Biochemist: The target is a bacterial protein containing a DUF5069 domain.
Target sequence: MENLDKVRLLAPDLRDGKDFPRSPRETLAGYVIAARVVDKCRADLAGWLGEYGTNCPLDRVWLDFAEIDYDELRGFLATGASDEQVEEWIRERAKQKTAEEIVPWNNQQRDRRLSDVPVELQVFMEGYVKQFVPRNKVVYTLFDIYDYEEQRA
Starting minibinder: GERRRRRRRRSMLDLFLEIFELYEDPEFRNLLAEFIRAKSSDNPFFSSSASFSDDDFVFPFEDDNGRVLYFPLNESIQDEIRELIQEFRKKKQ

Computed backbone of the complex, before any changes:
């Protein structure tokens, strides 16, 4: 099986709202955001990225913390690596990080609230939320926006 | 269409995060304020916030002098801000 065929068996089809990447809340190798980054990278390799962008500001929050170069991750994913293989690859790069370092970082990301950004950005996001988030949902955190837009909660 | 609306939504959220990442840098805040001021002098972008609904994409910005500027974030303006961010990051290298 060629590498692209293996990637396509694993990649979500992110075009036209068909599928979504995993929630930023989902963990991979113990890190929030990471599963989402992997999904978007697989989709990009498959030609199925659609409206999403890779190596975006949210992705960099995890990549910088884990000290992972995006292009190296992409090269590994291009081999058709499974989630299990990717987790091992990630752990090898981050072996100096302990649960006592990762878990509080995860919680910090989970707790990033819109009310904690500068007021100008809060006003901007009020318009965004009212237009793109269902009216019956209350948004508190950045991660809420992704999950509501992608119909997970 | 629907694809264009989804692309616009995704790119706006990424733009928000880009601005948020840079917003603590006073040099970036001043650059953004100068951009907004230049646009508002040529256009009715600025005005009382009473002219905008809650659903409008309006970016209020307070510069280092305490002046608050408002302008709508249409697609063209968003693209210009993306270019501004790109230039700012290059200058910081």
């Amino acid at each position: 099986m060629e590498n692209l065929d293996k990637v396509r068996l694993l990649a979500p089809d992110l075009r036209d709202g068909k599928d979504f990447p995993r929630s930023p809340r989902e963990t991979l190798a113990g890190y929030v955001i990471a599963a989402r980054v992997v999904d978007k990278c697989r989709a990009d390799l498959a030609g199925w990225l659609g409206e999403y962008g890779t190596n975006c500001p949210l992705d960099r929050v995890w990549l910088d913390f884990a000290e992972i170069d995006y292009d190296e991750l992409r090269g590994f994913l291009a081999t058709g690596a499974s989630d299990e293989q990717v987790e091992e690859w990630i752990r090898e790069r981050a072996k100096q990080k302990t649960a006592e370092e990762i878990v509080p970082w995860n919680n910090q990301q989970r707790d990033r609230r819109l009310s904690d950004v500068p007021v100008e950005l809060q006003v901007f996001m009020e318009g965004y939320v009212k237009q793109f988030v269902p009216r019956n949902k209350v948004v508190y955190t950045l991660f809420d926006i992704y999950d509501y837009e992608e119909q997970r909660a | 269409g629907e694809r264009r609306r989804r692309r616009r939504r995704r790119s706006m959220l990424d733009l928000f995060l880009e601005i948020f990442e840079l917003y603590e840098d006073p040099e970036f805040r001043n650059l953004l304020a100068e951009f907004i001021r230049a646009k508002s002098s040529d256009n009715p972008f600025f005005s009382s916030s009473a002219s905008f609904s809650d659903d409008d994409f309006v970016f209020p910005f307070e510069d280092d002098n305490g002046r608050v500027l408002y302008f709508p974030l249409n697609e063209s303006i968003q693209d210009e801000i993306r270019e501004l961010i790109q230039e700012f990051r290059k200058k910081k290298q």
What is the site like?

Structural biologist: It is mostly helical, with a hydrophobic stretch including target Leu121, Phe124 and Tyr128, and charged residues such as Asp16, Glu51 and Glu149. All structures and outcomes here come from computation, not measurement.

Biochemist: The first trial puts Met12Tyr and Leu17Met in the binder's first helix. What happens?

Structural biologist: Met12 lies against target Phe124 and Tyr128, Leu17 against Pro57 and Leu142. The variant is a poorer predicted binder. Tyr12 adds a hydrogen bond to Phe124's backbone, but Met17 trades Leu142 for Leu58, and binder Leu13 leaves Tyr128. Disturbed packing may outweigh the bond.

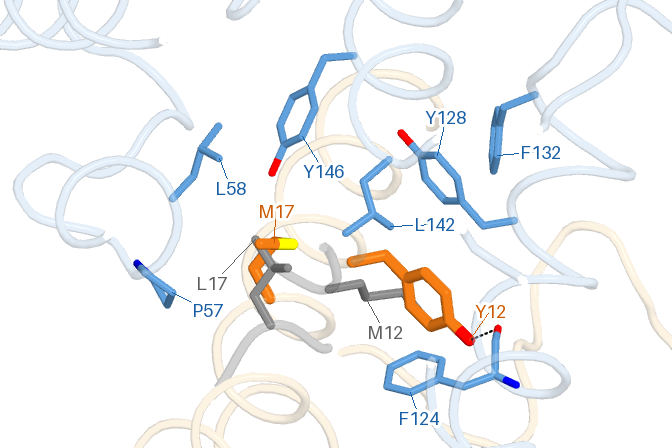
Leu17Met and Met12Tyr near target Pro57, Phe124 and Tyr128, with old side chains gray, new ones orange and target residues blue, as in all close-ups. Here and below, any dashes link polar atoms that lie close in one sampled model; the text counts only contacts that most of the models share.

Biochemist: What about Phe20Arg with Asp55Leu?

Structural biologist: Phe20, in the first helix, covers target Val117, Pro118 and Leu121; loop residue Asp55 only grazes Gln131. The modelled interface deteriorates sharply, leaving no reliable placement. A charge on that hydrophobic patch is the likelier cause.

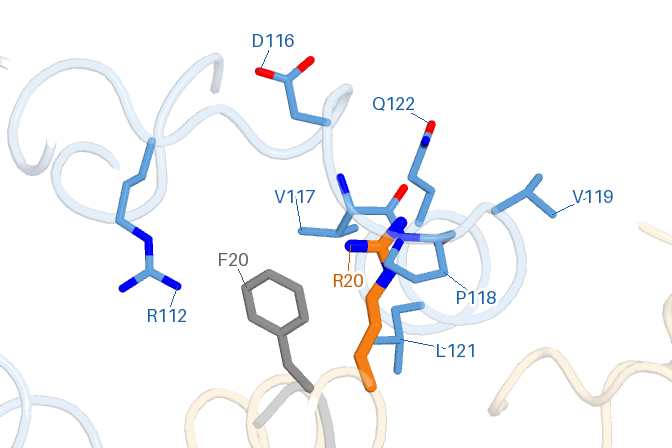
Phe20Arg, overlaid on the earlier pose, near target Val117, Pro118 and Leu121.

Biochemist: And Phe16Met with Tyr23Thr?

Structural biologist: On that helix, Phe16 touches target Leu121, Phe124 and Met125, and Tyr23 touches Pro118, Glu120 and Leu121. This is a poorer predicted binder. It shifts, Met16 loses Met125, and Thr23 has no lasting contact. The smaller side chains probably cover too little surface.

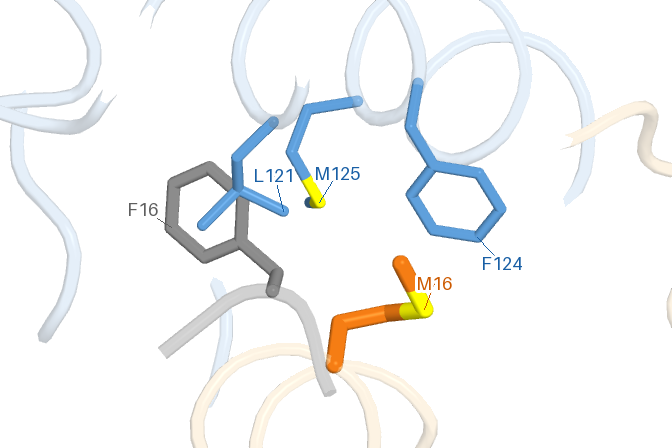
Phe16Met beside target Leu121, Phe124 and Met125.

Biochemist: How do Arg10Val, Met12Ala, Phe57His and Phe59Lys fare together?

Structural biologist: Arg10 touches target Glu51 and Tyr52 and pairs with Glu149. Met12, loop residue Phe57 and strand residue Phe59 surround the target's Phe124 and Tyr128. The modelled interface deteriorates and the binder moves. Val10 keeps only Glu51, Ala12 loses Phe124, and His57 and Lys59 disengage. Lost hydrophobic cover could explain it.

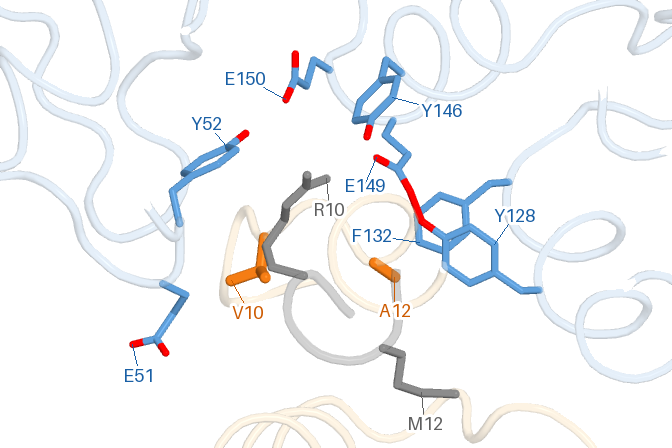
Arg10Val and Met12Ala near target Glu51, Tyr128 and Glu149.

Biochemist: Next come Arg3Phe, Arg6Lys, Arg10Leu and Phe20Arg.

Structural biologist: Arg3 touches target Glu51, Arg6 and Arg10 form salt bridges with Asp16 and Glu149, and Phe20 covers the Val117 patch. The result is a far poorer predicted binder, with no dependable pose. Phe20Arg is again suspect, though removing positive charge near acidic residues may contribute.

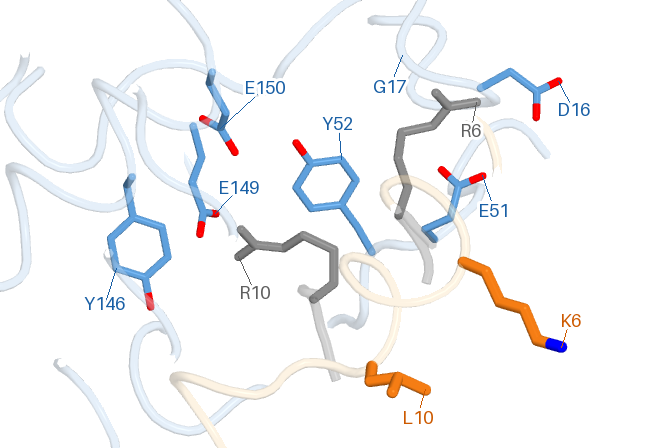
Arg10Leu and Arg6Lys, overlaid on the earlier pose, near target Asp16, Glu51 and Glu149.

Biochemist: What does Arg10Phe with Pro60Leu do?

Structural biologist: Arg10 has its bridge to target Glu149, and Pro60, in the binder's strand, rests on Glu120 and Val123. The modelled interface deteriorates. Phe10 keeps Glu51 and Tyr52 but cannot form the bridge, while Leu60 loses Val123 and only brushes the target. Either loss could matter.

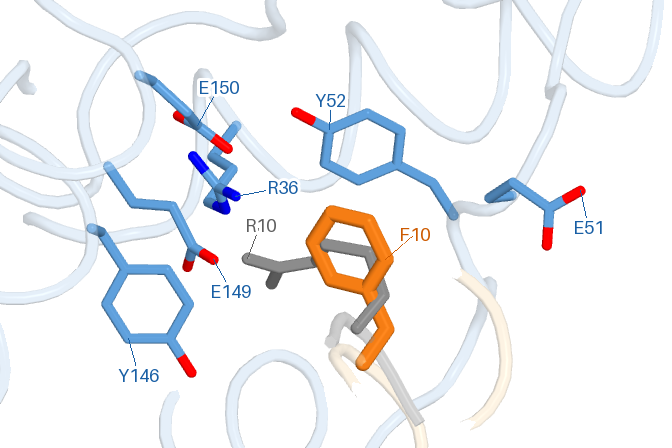
Arg10Phe near target Glu51, Tyr52 and Glu149.

Biochemist: And Arg9Lys with Phe57Thr?

Structural biologist: Arg9, in the first helix, touches target Tyr128 and Phe132 and pairs with Glu149. Phe57 spans Gly127, Tyr128, Gln131 and Phe132. Predicted binding is about the same. Lys9 retains the packing without the salt bridge; Thr57 touches Phe124 and hydrogen-bonds to Gln131. The ring at 57 seems dispensable.

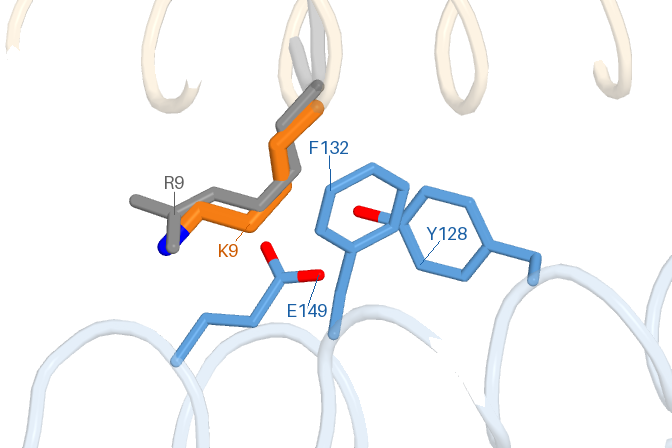
Arg9Lys beside target Tyr128, Phe132 and Glu149.

Biochemist: What about Arg10Gln with Asp54Glu?

Structural biologist: Arg10 pairs with target Glu149, and loop residue Asp54 with Lys130. The modelled interface holds roughly level. Gln10 keeps only Tyr52 and Glu54 has no stable partner, so neither bridge looks essential, perhaps because water competes for such charges.

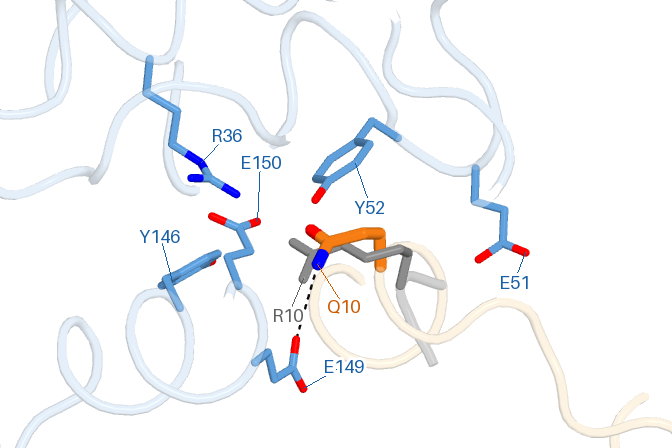
Arg10Gln near target Tyr52 and Glu149.

Biochemist: How about Phe16Leu with Phe20Leu?

Structural biologist: These rings cover the target from Val117 to Met125, sharing Leu121. The mutations give a poorer predicted binder. The pose changes, Leu16 loses Met125, and Leu20 loses Val117. Hydrophobicity alone seems insufficient without the reach of the rings.

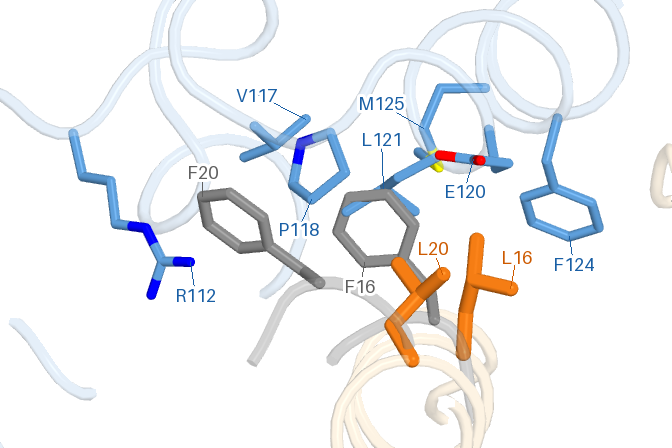
Phe16Leu and Phe20Leu near target Val117, Leu121 and Met125.

Biochemist: Next are Leu13Met, Glu24Asp, Phe57Val and Phe59Leu.

Structural biologist: Leu13, in the first helix, touches target Tyr128 and Tyr146, while loop residue Glu24 has no regular partner. Phe57 lies along the Tyr128 region, and Phe59 on Leu121 and Phe124. The modelled interface improves, making this the best design so far, and all four mutations carry forward. Met13 adds Met125 and Ile145, Val57 touches Phe124 and Gly127, Leu59 moves to Glu120, and Asp24 stays free. Methionine's flexible reach may help, but its contribution isn't isolated.

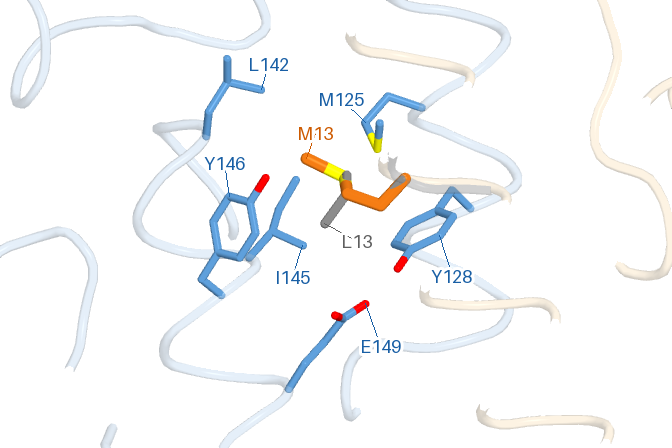
Leu13Met among target Met125, Tyr128, Ile145 and Tyr146.

Biochemist: On that design, what do Arg3Trp, Leu17Lys, Leu73Ile and Arg89Gln do?

Structural biologist: Here Arg3 pairs with target Asp16, Leu17 touches Pro57 and Leu58, and loop residue Leu73 meets Phe124. Arg89, in the third helix, sits near the target's like-charged Arg60. The modelled interface deteriorates severely, and no trustworthy pose emerges. Lysine on a nonpolar patch is a plausible cause, among several.

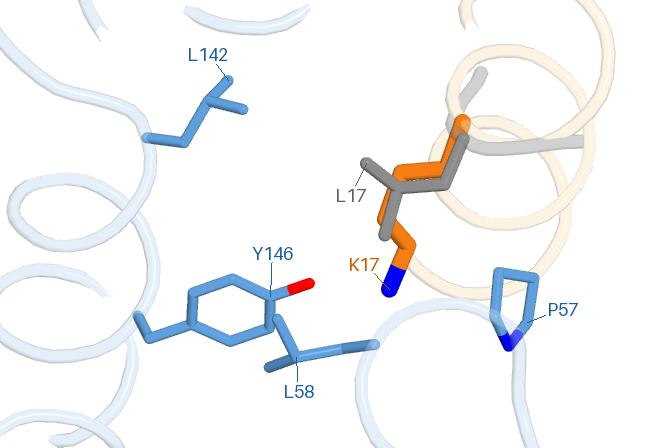
Leu17Lys, overlaid on the earlier pose, near target Pro57, Leu58 and Leu142.

Biochemist: And Met12Leu with Ile19Leu?

Structural biologist: Met12 now touches target Phe124, Tyr128 and Phe132; Ile19, further along the helix, touches Leu121. This is a better predicted binder, so both mutations join the best design so far. Leu12 keeps the same partners and Leu19 adds Phe124. Leucine may fit these surfaces more snugly, and it favors helices more than isoleucine does.

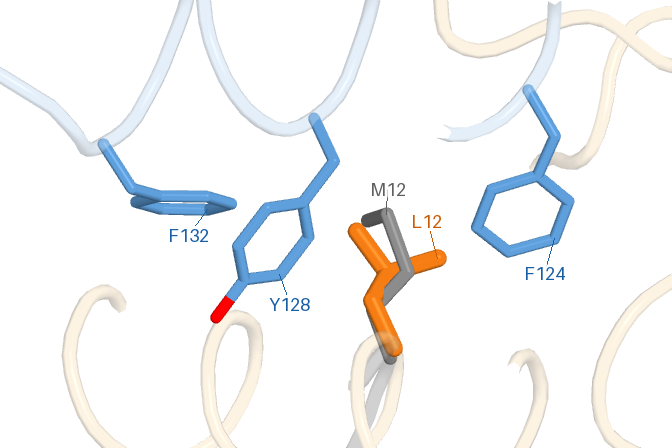
Met12Leu against target Phe124, Tyr128 and Phe132.

Biochemist: What about Arg5Gln with Arg6Lys?

Structural biologist: Near the helix's start, Arg5 touches target Phe132 and hydrogen-bonds to Gln131's backbone, while Arg6 bridges to Asp16 and Glu51. Predicted binding is essentially unchanged. Gln5 lets go and Lys6 just skims Asp16, but binder Arg7 now pairs with Glu51, possibly compensating.

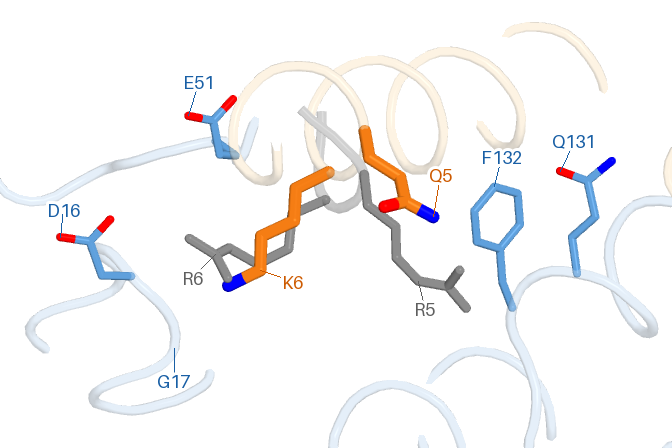
Arg6Lys and Arg5Gln near target Asp16, Glu51, Gln131 and Phe132.

Biochemist: And Leu12Tyr with Pro60Gly?

Structural biologist: Leu12 sits against target Phe124, Tyr128 and Phe132, and Pro60 against Glu120 and Val123. The variant is a much poorer predicted binder. Tyr12 keeps those partners, but Gly60 loses Val123 and binder Leu59 loses Glu120. Glycine may loosen the strand, though tyrosine at 12 has also accompanied an earlier decline.

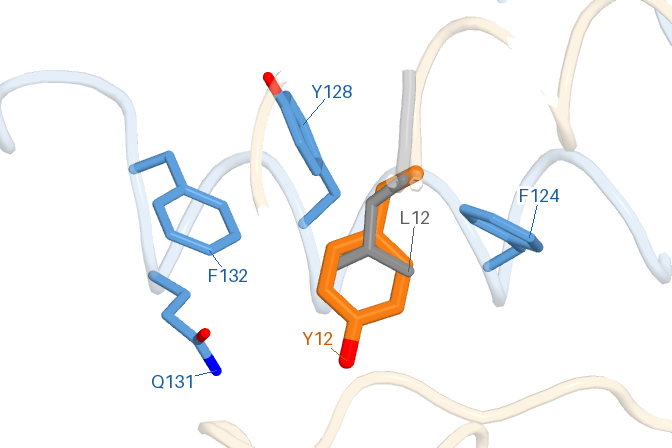
Leu12Tyr beside target Phe124, Tyr128 and Phe132.

Biochemist: How do Arg29Pro and Asp54Gln fare?

Structural biologist: Arg29, in the second helix, hardly reaches target Glu120, and Asp54 pairs with Lys130. The modelled interface is about as good as before. Pro29 has no persistent contact, and Gln54 lies against Lys130 without a salt bridge, again suggesting that charge is optional there.

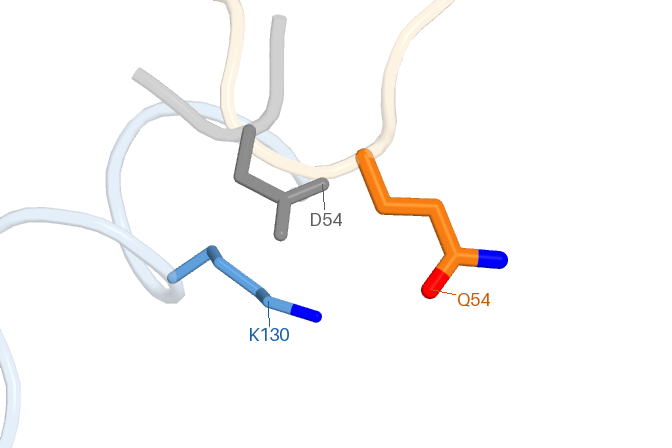
Asp54Gln beside target Lys130, with the old binder overlaid on the new pose.

Biochemist: What about Arg8Asn, Phe16Trp, Tyr23His and Leu59Met?

Structural biologist: Arg8, in the first helix, hydrogen-bonds to target Gln131. Phe16 now touches Val117, Leu121, Phe124, Met125 and Leu142; Tyr23 touches Pro118, Glu120 and Leu121; Leu59 touches Glu120. Predicted binding stays much the same. Trp16 trades Leu142 for Leu114 and hydrogen-bonds to Leu121's backbone, and Met59 adds Phe124. But Asn8 disengages and His23 keeps only Pro118, so gains and losses may cancel.

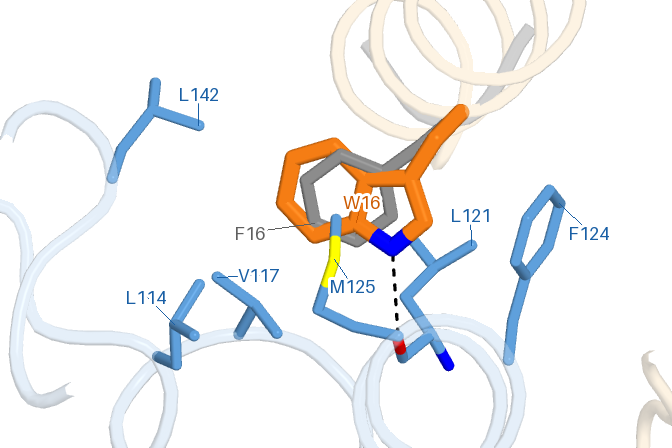
Phe16Trp among target Leu114, Val117, Leu121, Phe124 and Met125.

Biochemist: And Ala38Arg with Phe61Met?

Structural biologist: Neither Ala38, in the second helix, nor Phe61, in the strand, contacts the target consistently. The modelled interface improves, and both mutations are kept. The new side chains also stay clear, so their own contacts don't explain it. Elsewhere, binder Leu15 and Leu59 gain target Phe124, and Tyr23 hydrogen-bonds to Glu120, suggesting an indirect adjustment.

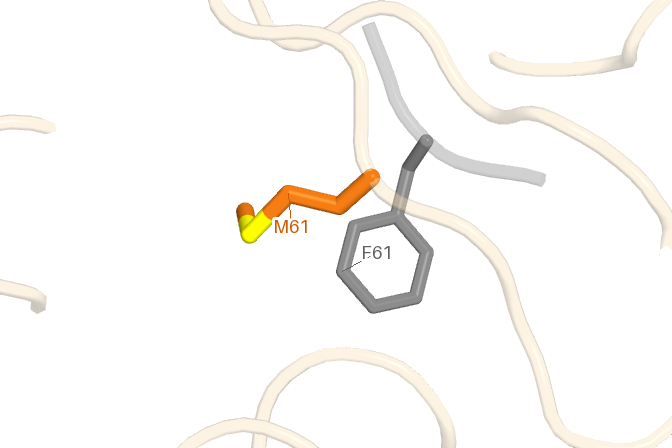
Phe61Met, with no target residue close enough to be drawn.

Biochemist: Which design is best overall?

Structural biologist: That last one, a far better predicted binder than the start, with a confidently modelled interface. It carries Met12Leu, Leu13Met, Ile19Leu, Glu24Asp, Ala38Arg, Phe57Val, Phe59Leu and Phe61Met.
Final sequence: GERRRRRRRRSLMDLFLELFELYDDPEFRNLLAEFIRRKSSDNPFFSSSASFSDDDVVLPMEDDNGRVLYFPLNESIQDEIRELIQEFRKKKQ

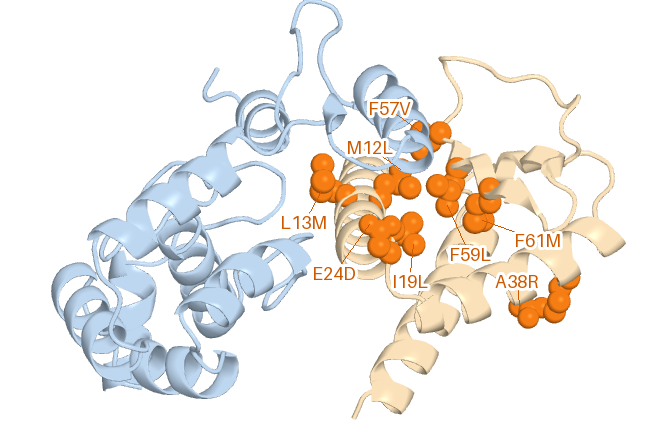
The final complex, with the target pale blue, the binder pale orange and side chains that differ from the start as orange spheres.

Biochemist: So what does this target want from a binder?

Structural biologist: The predictions favor a hydrophobic face on the first helix, though every trial combines mutations, so individual preferences are inferred. Binder positions 16 and 20 suit large aromatics over target Val117, Leu121 and Met125, with Tyr23 beside Pro118 and Glu120. Leucines suit 12 and 19 against target Phe124, and 17 against Pro57 and Leu58. Methionine at 13 reaches Tyr128, Ile145 and Tyr146.

Outside that helix, binder positions 57 and 59 accept aliphatic residues, while Pro60 appears worth keeping against target Val123. The binder's early arginines complement target Asp16, Glu51 and Glu149, but individual salt bridges seem replaceable. The predictions argue against positive charge at 17 or 20, smaller side chains at 16 and 20, tyrosine at 12, and leucine or glycine at 60.